Student: The target is a DUF4277 domain-containing protein from Cyanophyceae, possibly just one domain of it, and the design is a 64-residue minibinder.

Target: MAHLPQQIISERIDDVVLLLEVMKKMGLPEILNQYLPRHWKQEGLDWGWVACIWLSYIISQGDHRKVRVREWVEQRHYTIEQVCGIKIRETDFTDDRLGILLKRLSKPETWK

Starting design: NADRALAFLLSLLLEDLERNDDFSEEERELIIDAAEQIAEVLKKSGYDPEEIEAFERRIERLRQ

How does the binder sit?

Tutor: It lays two helices across a largely hydrophobic surface. From its first helix, A5, L6, F8, L9 and L12 cover a patch including the target's L28, Y35, W54 and L105. From its second, L30, I31, A34 and I38 follow the target's L18, V22 and I59, while E27 forms a salt bridge with the target's K25. Every structure here is modelled, and every binding outcome is a prediction drawn from the modelled interface rather than a measurement.

Student: The first trial combines A2→W, A5→R and L30→W. In the first helix, A2 touches the target's H64 and A5 its L102 and L105; in the second, L30 meets its L18 and L19. Is the variant predicted to bind worse?

Tutor: Yes, far worse, and no reliable bound arrangement emerges. Added bulk or a charge among leucines could be responsible, but the changes can't be separated. The start remains the working design.

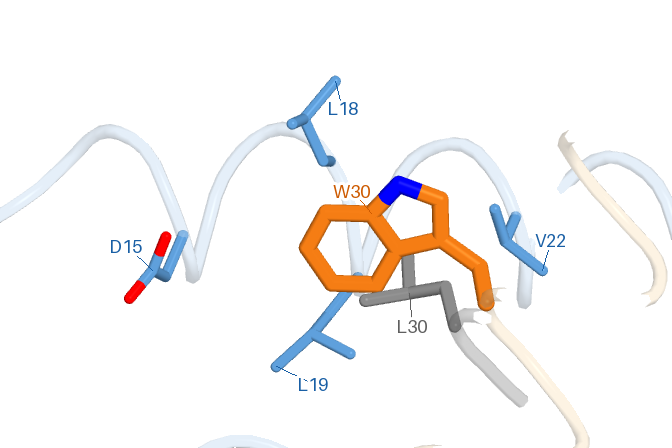
L30→W beside the target's L18, L19 and V22, with the old side chain gray, the new one orange and target residues blue. These views use one predicted model apiece and draw its polar contacts as dashes; the discussion ignores those that don't recur across predictions.

Student: Next come L9→V, L13→K and S45→K. L9 sits among the target's L32, W54, L55 and L105, L13 touches its M26, and S45 hydrogen-bonds to its H64. Would I regret ordering this?

Tutor: Probably; predicted binding gets worse, with no dependable placement. Shortening a central leucine and putting lysine against methionine could each weaken hydrophobic packing, though neither is tested alone.

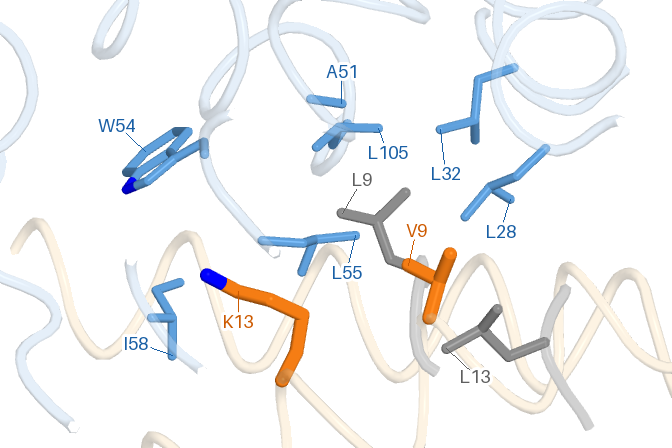
L9→V and L13→K, with target residues including L28, L32, W54 and L55.

Student: Does D16→N hurt? That first-helix aspartate rests against the target's M26.

Tutor: No, it is predicted to help greatly, and this becomes the working design. N16 still touches M26, and the binder's I31 now does too, while A2 leaves the target's H64. Asparagine is similar in size but neutral, so I infer that this hydrophobic edge is better off without the negative charge.

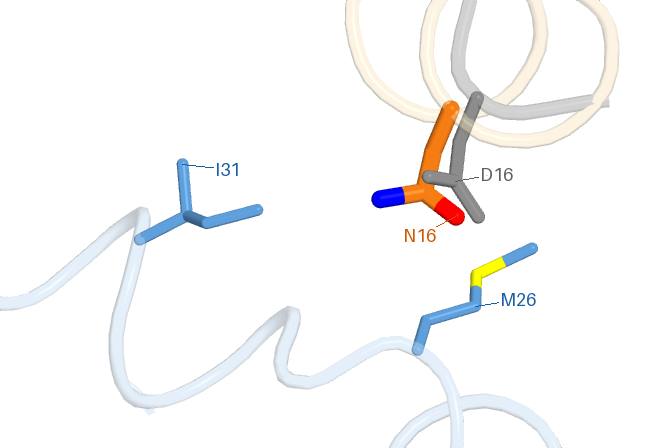
D16→N with the target's M26 and I31.

Student: Is S45→G an upgrade? In the working design, this second-helix serine only grazes the target's R65.

Tutor: No, more of a predicted sidegrade, so serine stays. Glycine makes no consistent contact, and there was apparently little to lose.

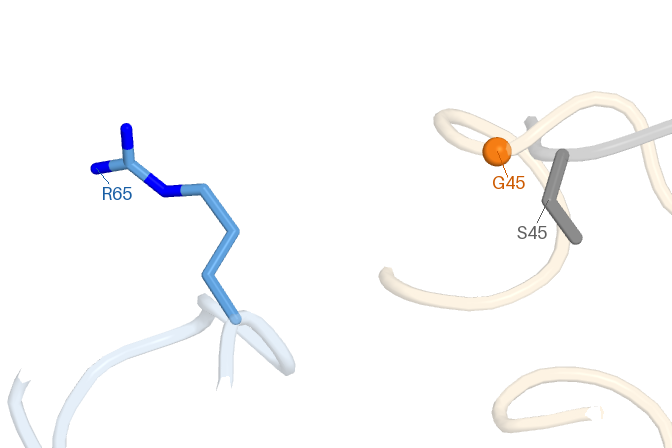
S45→G near the target's R65.

Student: L12→W replaces a first-helix leucine lying against the target's L28 and L32. Is it expected to bind worse than the working design?

Tutor: Yes, much worse. Tryptophan touches the target's L28 and I31, but the binder's R4, A5 and F8 lose the target's S106, L102 and L105, respectively. The large ring may lever the start of the helix away.

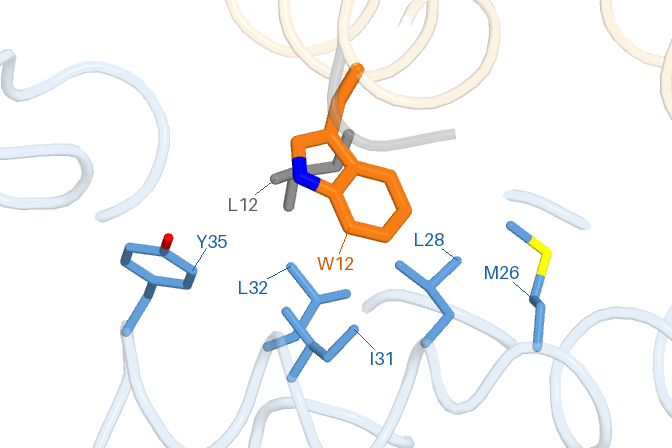
L12→W among the target's L28, I31, L32 and Y35.

Student: Would I regret I31→M? The binder's I31, in the second helix, contacts the target's V22 and M26.

Tutor: No, it improves predicted binding and joins the working design. Methionine keeps those partners and reaches the target's M23. The binder's L17 also meets M26, and N16 hydrogen-bonds to that residue's backbone. A flexible, unbranched side chain probably settles in more easily than isoleucine.

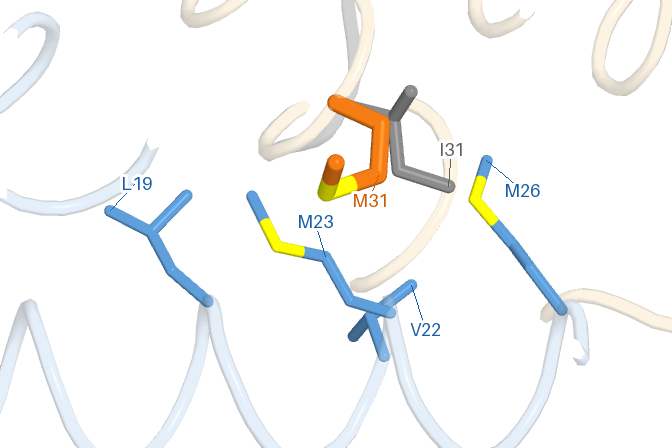
I31→M with the target's L19, V22, M23 and M26.

Student: Now N1→G, D22→N and M31→H together. N1, at the tip, brushes the target's L102 and S106. D22, in the connecting loop, makes a backbone hydrogen bond with its K25, and M31 lies against its V22, M23 and M26. Does this hurt?

Tutor: Yes, it hurts predicted binding badly, and the binder docks differently. H31 ends up against the target's W54 and L102, N22 skims its R65, and G1 has no stable partner. Polar histidine may suit methionine's hydrophobic site poorly, but the blame can't be assigned to one change.

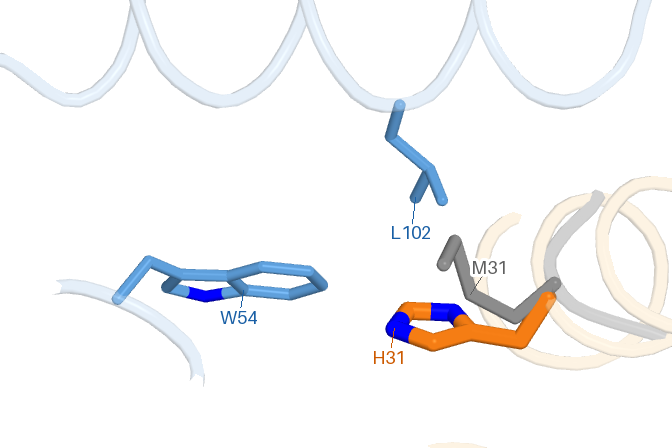
M31→H with the target's W54 and L102, the earlier binder overlaid on the variant's pose.

Student: Is the combination of A5→P, F23→L and L30→A an upgrade? A5 touches the target's L102 and L105, the loop's F23 covers its V22, K25 and M26, and L30 meets its L18 and L19.

Tutor: Yes, a predicted upgrade, and all three carry forward. P5 adds the target's W54, L23 keeps phenylalanine's partners, and A30 retains only L18. The binder's A2 also reaches W54 and its L12 gains the target's L28 and I31, though N16 lets go of M26 and R4 of S106. Proline is often tolerated in a helix's first turn, and smaller side chains may let the binder seat closer, but the credit belongs to the set.

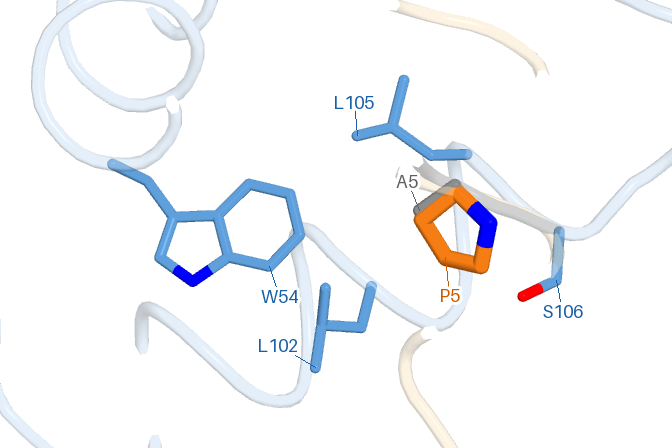
A5→P with the target's W54, L102, L105 and S106.

Student: L13→V shortens a first-helix residue touching the target's M26. Is this one predicted to be worse?

Tutor: No, it is about equivalent, and leucine stays. Valine only skims the target's M26, L28 and L55, and the binder's L12 and M31 lose some packing. N16 regains its contact and hydrogen bond with M26, which may compensate.

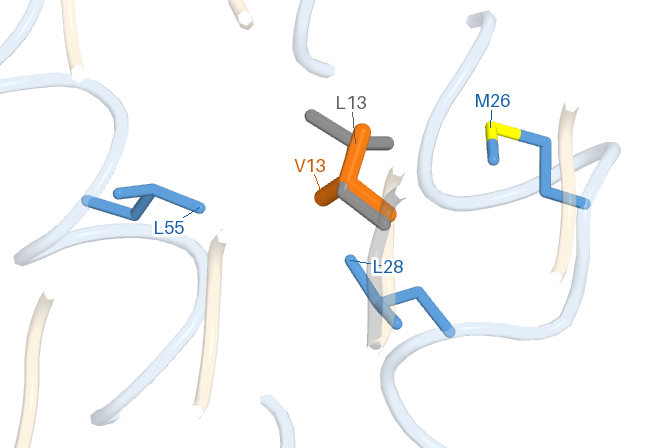
L13→V near the target's M26, L28 and L55.

Student: Would I regret L12→P? The leucine now nestles against the target's L28, I31 and L32.

Tutor: Probably; binding is predicted to weaken. Proline touches the target's L32 and W111. Despite some new contacts nearby, the binder's F8 loses the target's Y35 and L105, and L13 loses M26. Unlike position 5, this is mid-helix, where proline interrupts backbone hydrogen bonding and likely disturbs its neighbours.

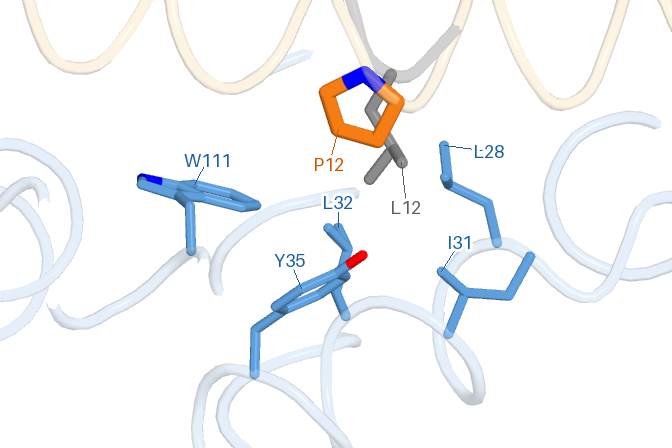
L12→P with the target's L28, I31, L32, Y35 and W111.

Student: Does E27→G hurt? This second-helix glutamate leans on the target's V22 and K25 and forms the salt bridge with K25.

Tutor: Yes, it hurts predicted binding. Glycine hardly reaches V22, and although the binder's E26 picks up the target's L18, the salt bridge is gone. That loss is the likely cost, perhaps along with a floppier helix.

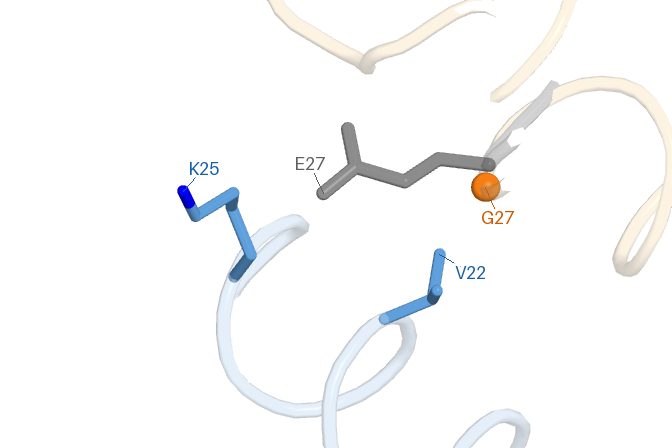
E27→G beside the target's V22 and K25.

Student: Is N16→Y an upgrade? The asparagine currently has only glancing contact with the target's M26 and I31.

Tutor: No, a sidegrade by prediction, so N16 remains. Tyrosine rests on M26, but the binder's L9 loses the target's L105, and L12 loses the target's L28 and I31. Since two such different neutral residues perform alike, aspartate's charge still looks like the earlier problem.

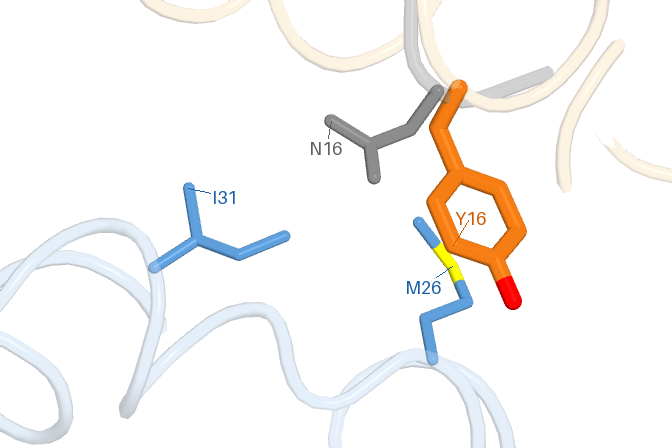
N16→Y with the target's M26 and I31.

Student: M31→W replaces the methionine now set among the target's L19, V22 and M26. Is it expected to bind worse?

Tutor: Yes, by a wide margin. Tryptophan touches the target's L19, V22, M23 and I59, but across the interface the binder's L6 loses W54, L9 loses L105 and L17 loses M26. The rigid ring probably props the binder up, so a local gain in contact costs packing elsewhere.

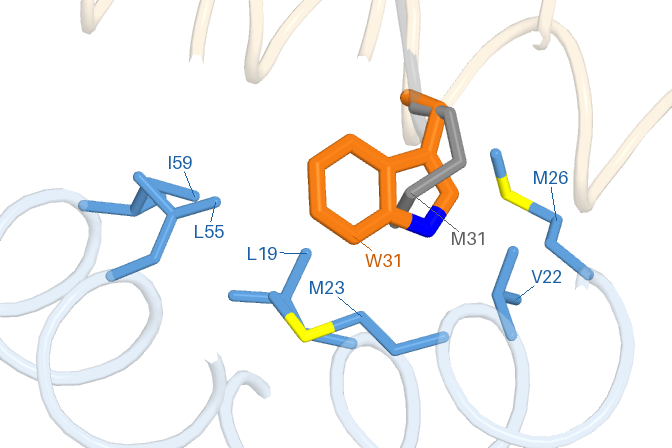
M31→W among the target's L19, V22, M23, M26 and I59.

Student: Would I regret E27→L? Again, the glutamate lies along the target's V22 and pairs with its K25.

Tutor: Probably; predicted binding gets far worse. The binder adopts another pose, with L27 against the target's L102. Both glycine and leucine remove the salt bridge, suggesting that it helps position the binder. Exposed leucine may also encourage a competing hydrophobic fit.

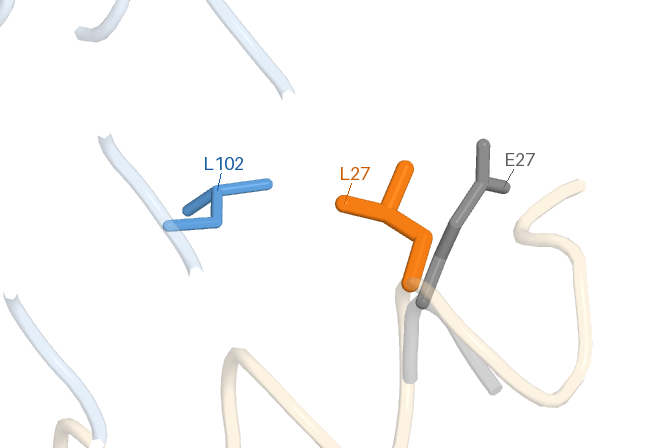
E27→L with the target's L102, the earlier binder overlaid on the variant's pose.

Student: Do F8→R, L12→A and M31→D together hurt? F8 contacts the target's Y35, L105 and W111; L12 its L28, I31 and L32; and M31 its L19, V22 and M26.

Tutor: Yes, predicted binding suffers severely, and no convincing complex forms. Charging two hydrophobic positions and shrinking another plausibly undermines both helices' grip, though each change's share is unknown.

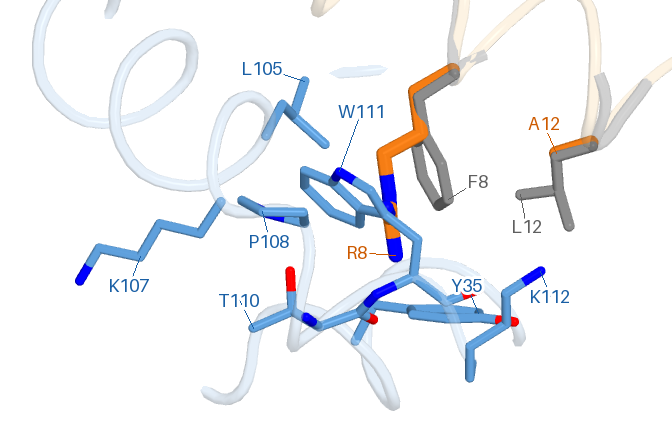
F8→R and L12→A with target residues including Y35, L105 and W111, the variant overlaid on the earlier design's pose.

Student: Is P5→F an upgrade? The proline tucks against the target's W54, L102 and L105.

Tutor: No, a large predicted downgrade. Phenylalanine keeps those partners and adds the target's L101, but the binder's A2, L6 and L9 all lose W54. A site that accommodates alanine or proline seems too tight for an aromatic ring.

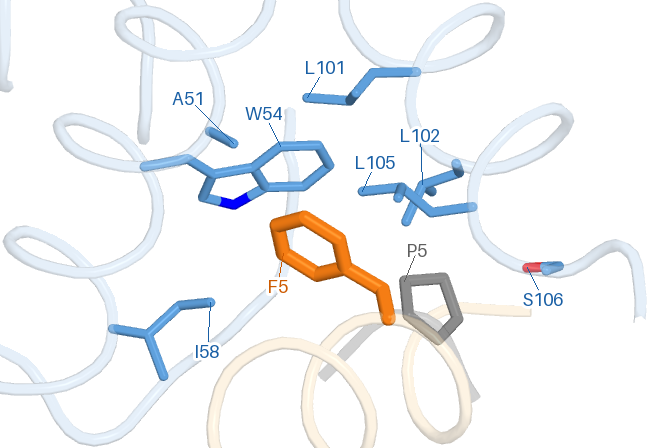
P5→F with target residues including W54, L101, L102 and L105.

Student: Q37→K changes a second-helix glutamine resting on the target's I59. Is the variant predicted to be worse?

Tutor: No, it is equivalent, so glutamine stays. Lysine also rests on I59, probably through its hydrocarbon stem, leaving the charge in water.

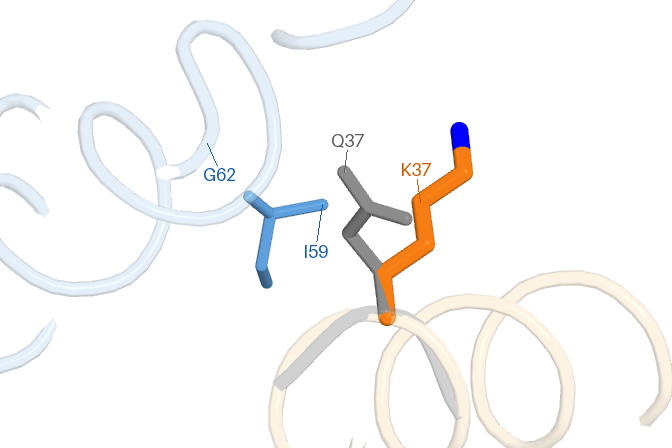
Q37→K near the target's I59 and G62.

Student: Which design is best overall?

Tutor: The one carrying A5→P, D16→N, F23→L, L30→A and I31→M. Its interface is modelled with confidence, and its predicted binding is far better than the start's.

Final design: NADRPLAFLLSLLLENLERNDDLSEEEREAMIDAAEQIAEVLKKSGYDPEEIEAFERRIERLRQ

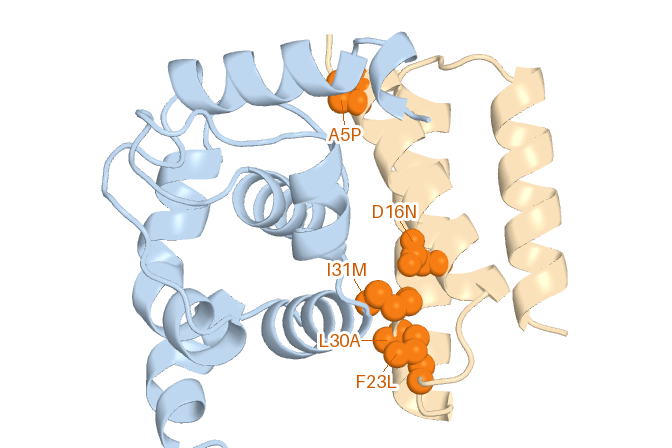
The whole final complex, with the target pale blue, the binder pale orange and side chains that differ from the start as orange spheres.

Student: What does this target want from a binder?

Tutor: The predictions favor closely fitted hydrophobic side chains on both helices. In the first, L6, F8, L9 and L12 cover the patch around the target's L32, Y35, W54 and L105. Position 5 suits something compact, 12 does best as leucine among those tried, and 13 accepts leucine or valine. Beside the target's M26, position 16 favors a neutral residue over aspartate.

The loop's L23 and the second helix's flexible M31 lie against the target's V22 and M26, while A34, I38 and V41 continue the packing around its I58 and I59. Glutamate at 27 supplies the salt bridge to the target's K25. Positions 37 and 45 tolerate the changes tried there.

The predictions argue against large aromatics at 5, 12 and 31, proline in mid-helix, and giving up E27. Charges on the hydrophobic face also look risky, though most of that evidence comes from combined changes.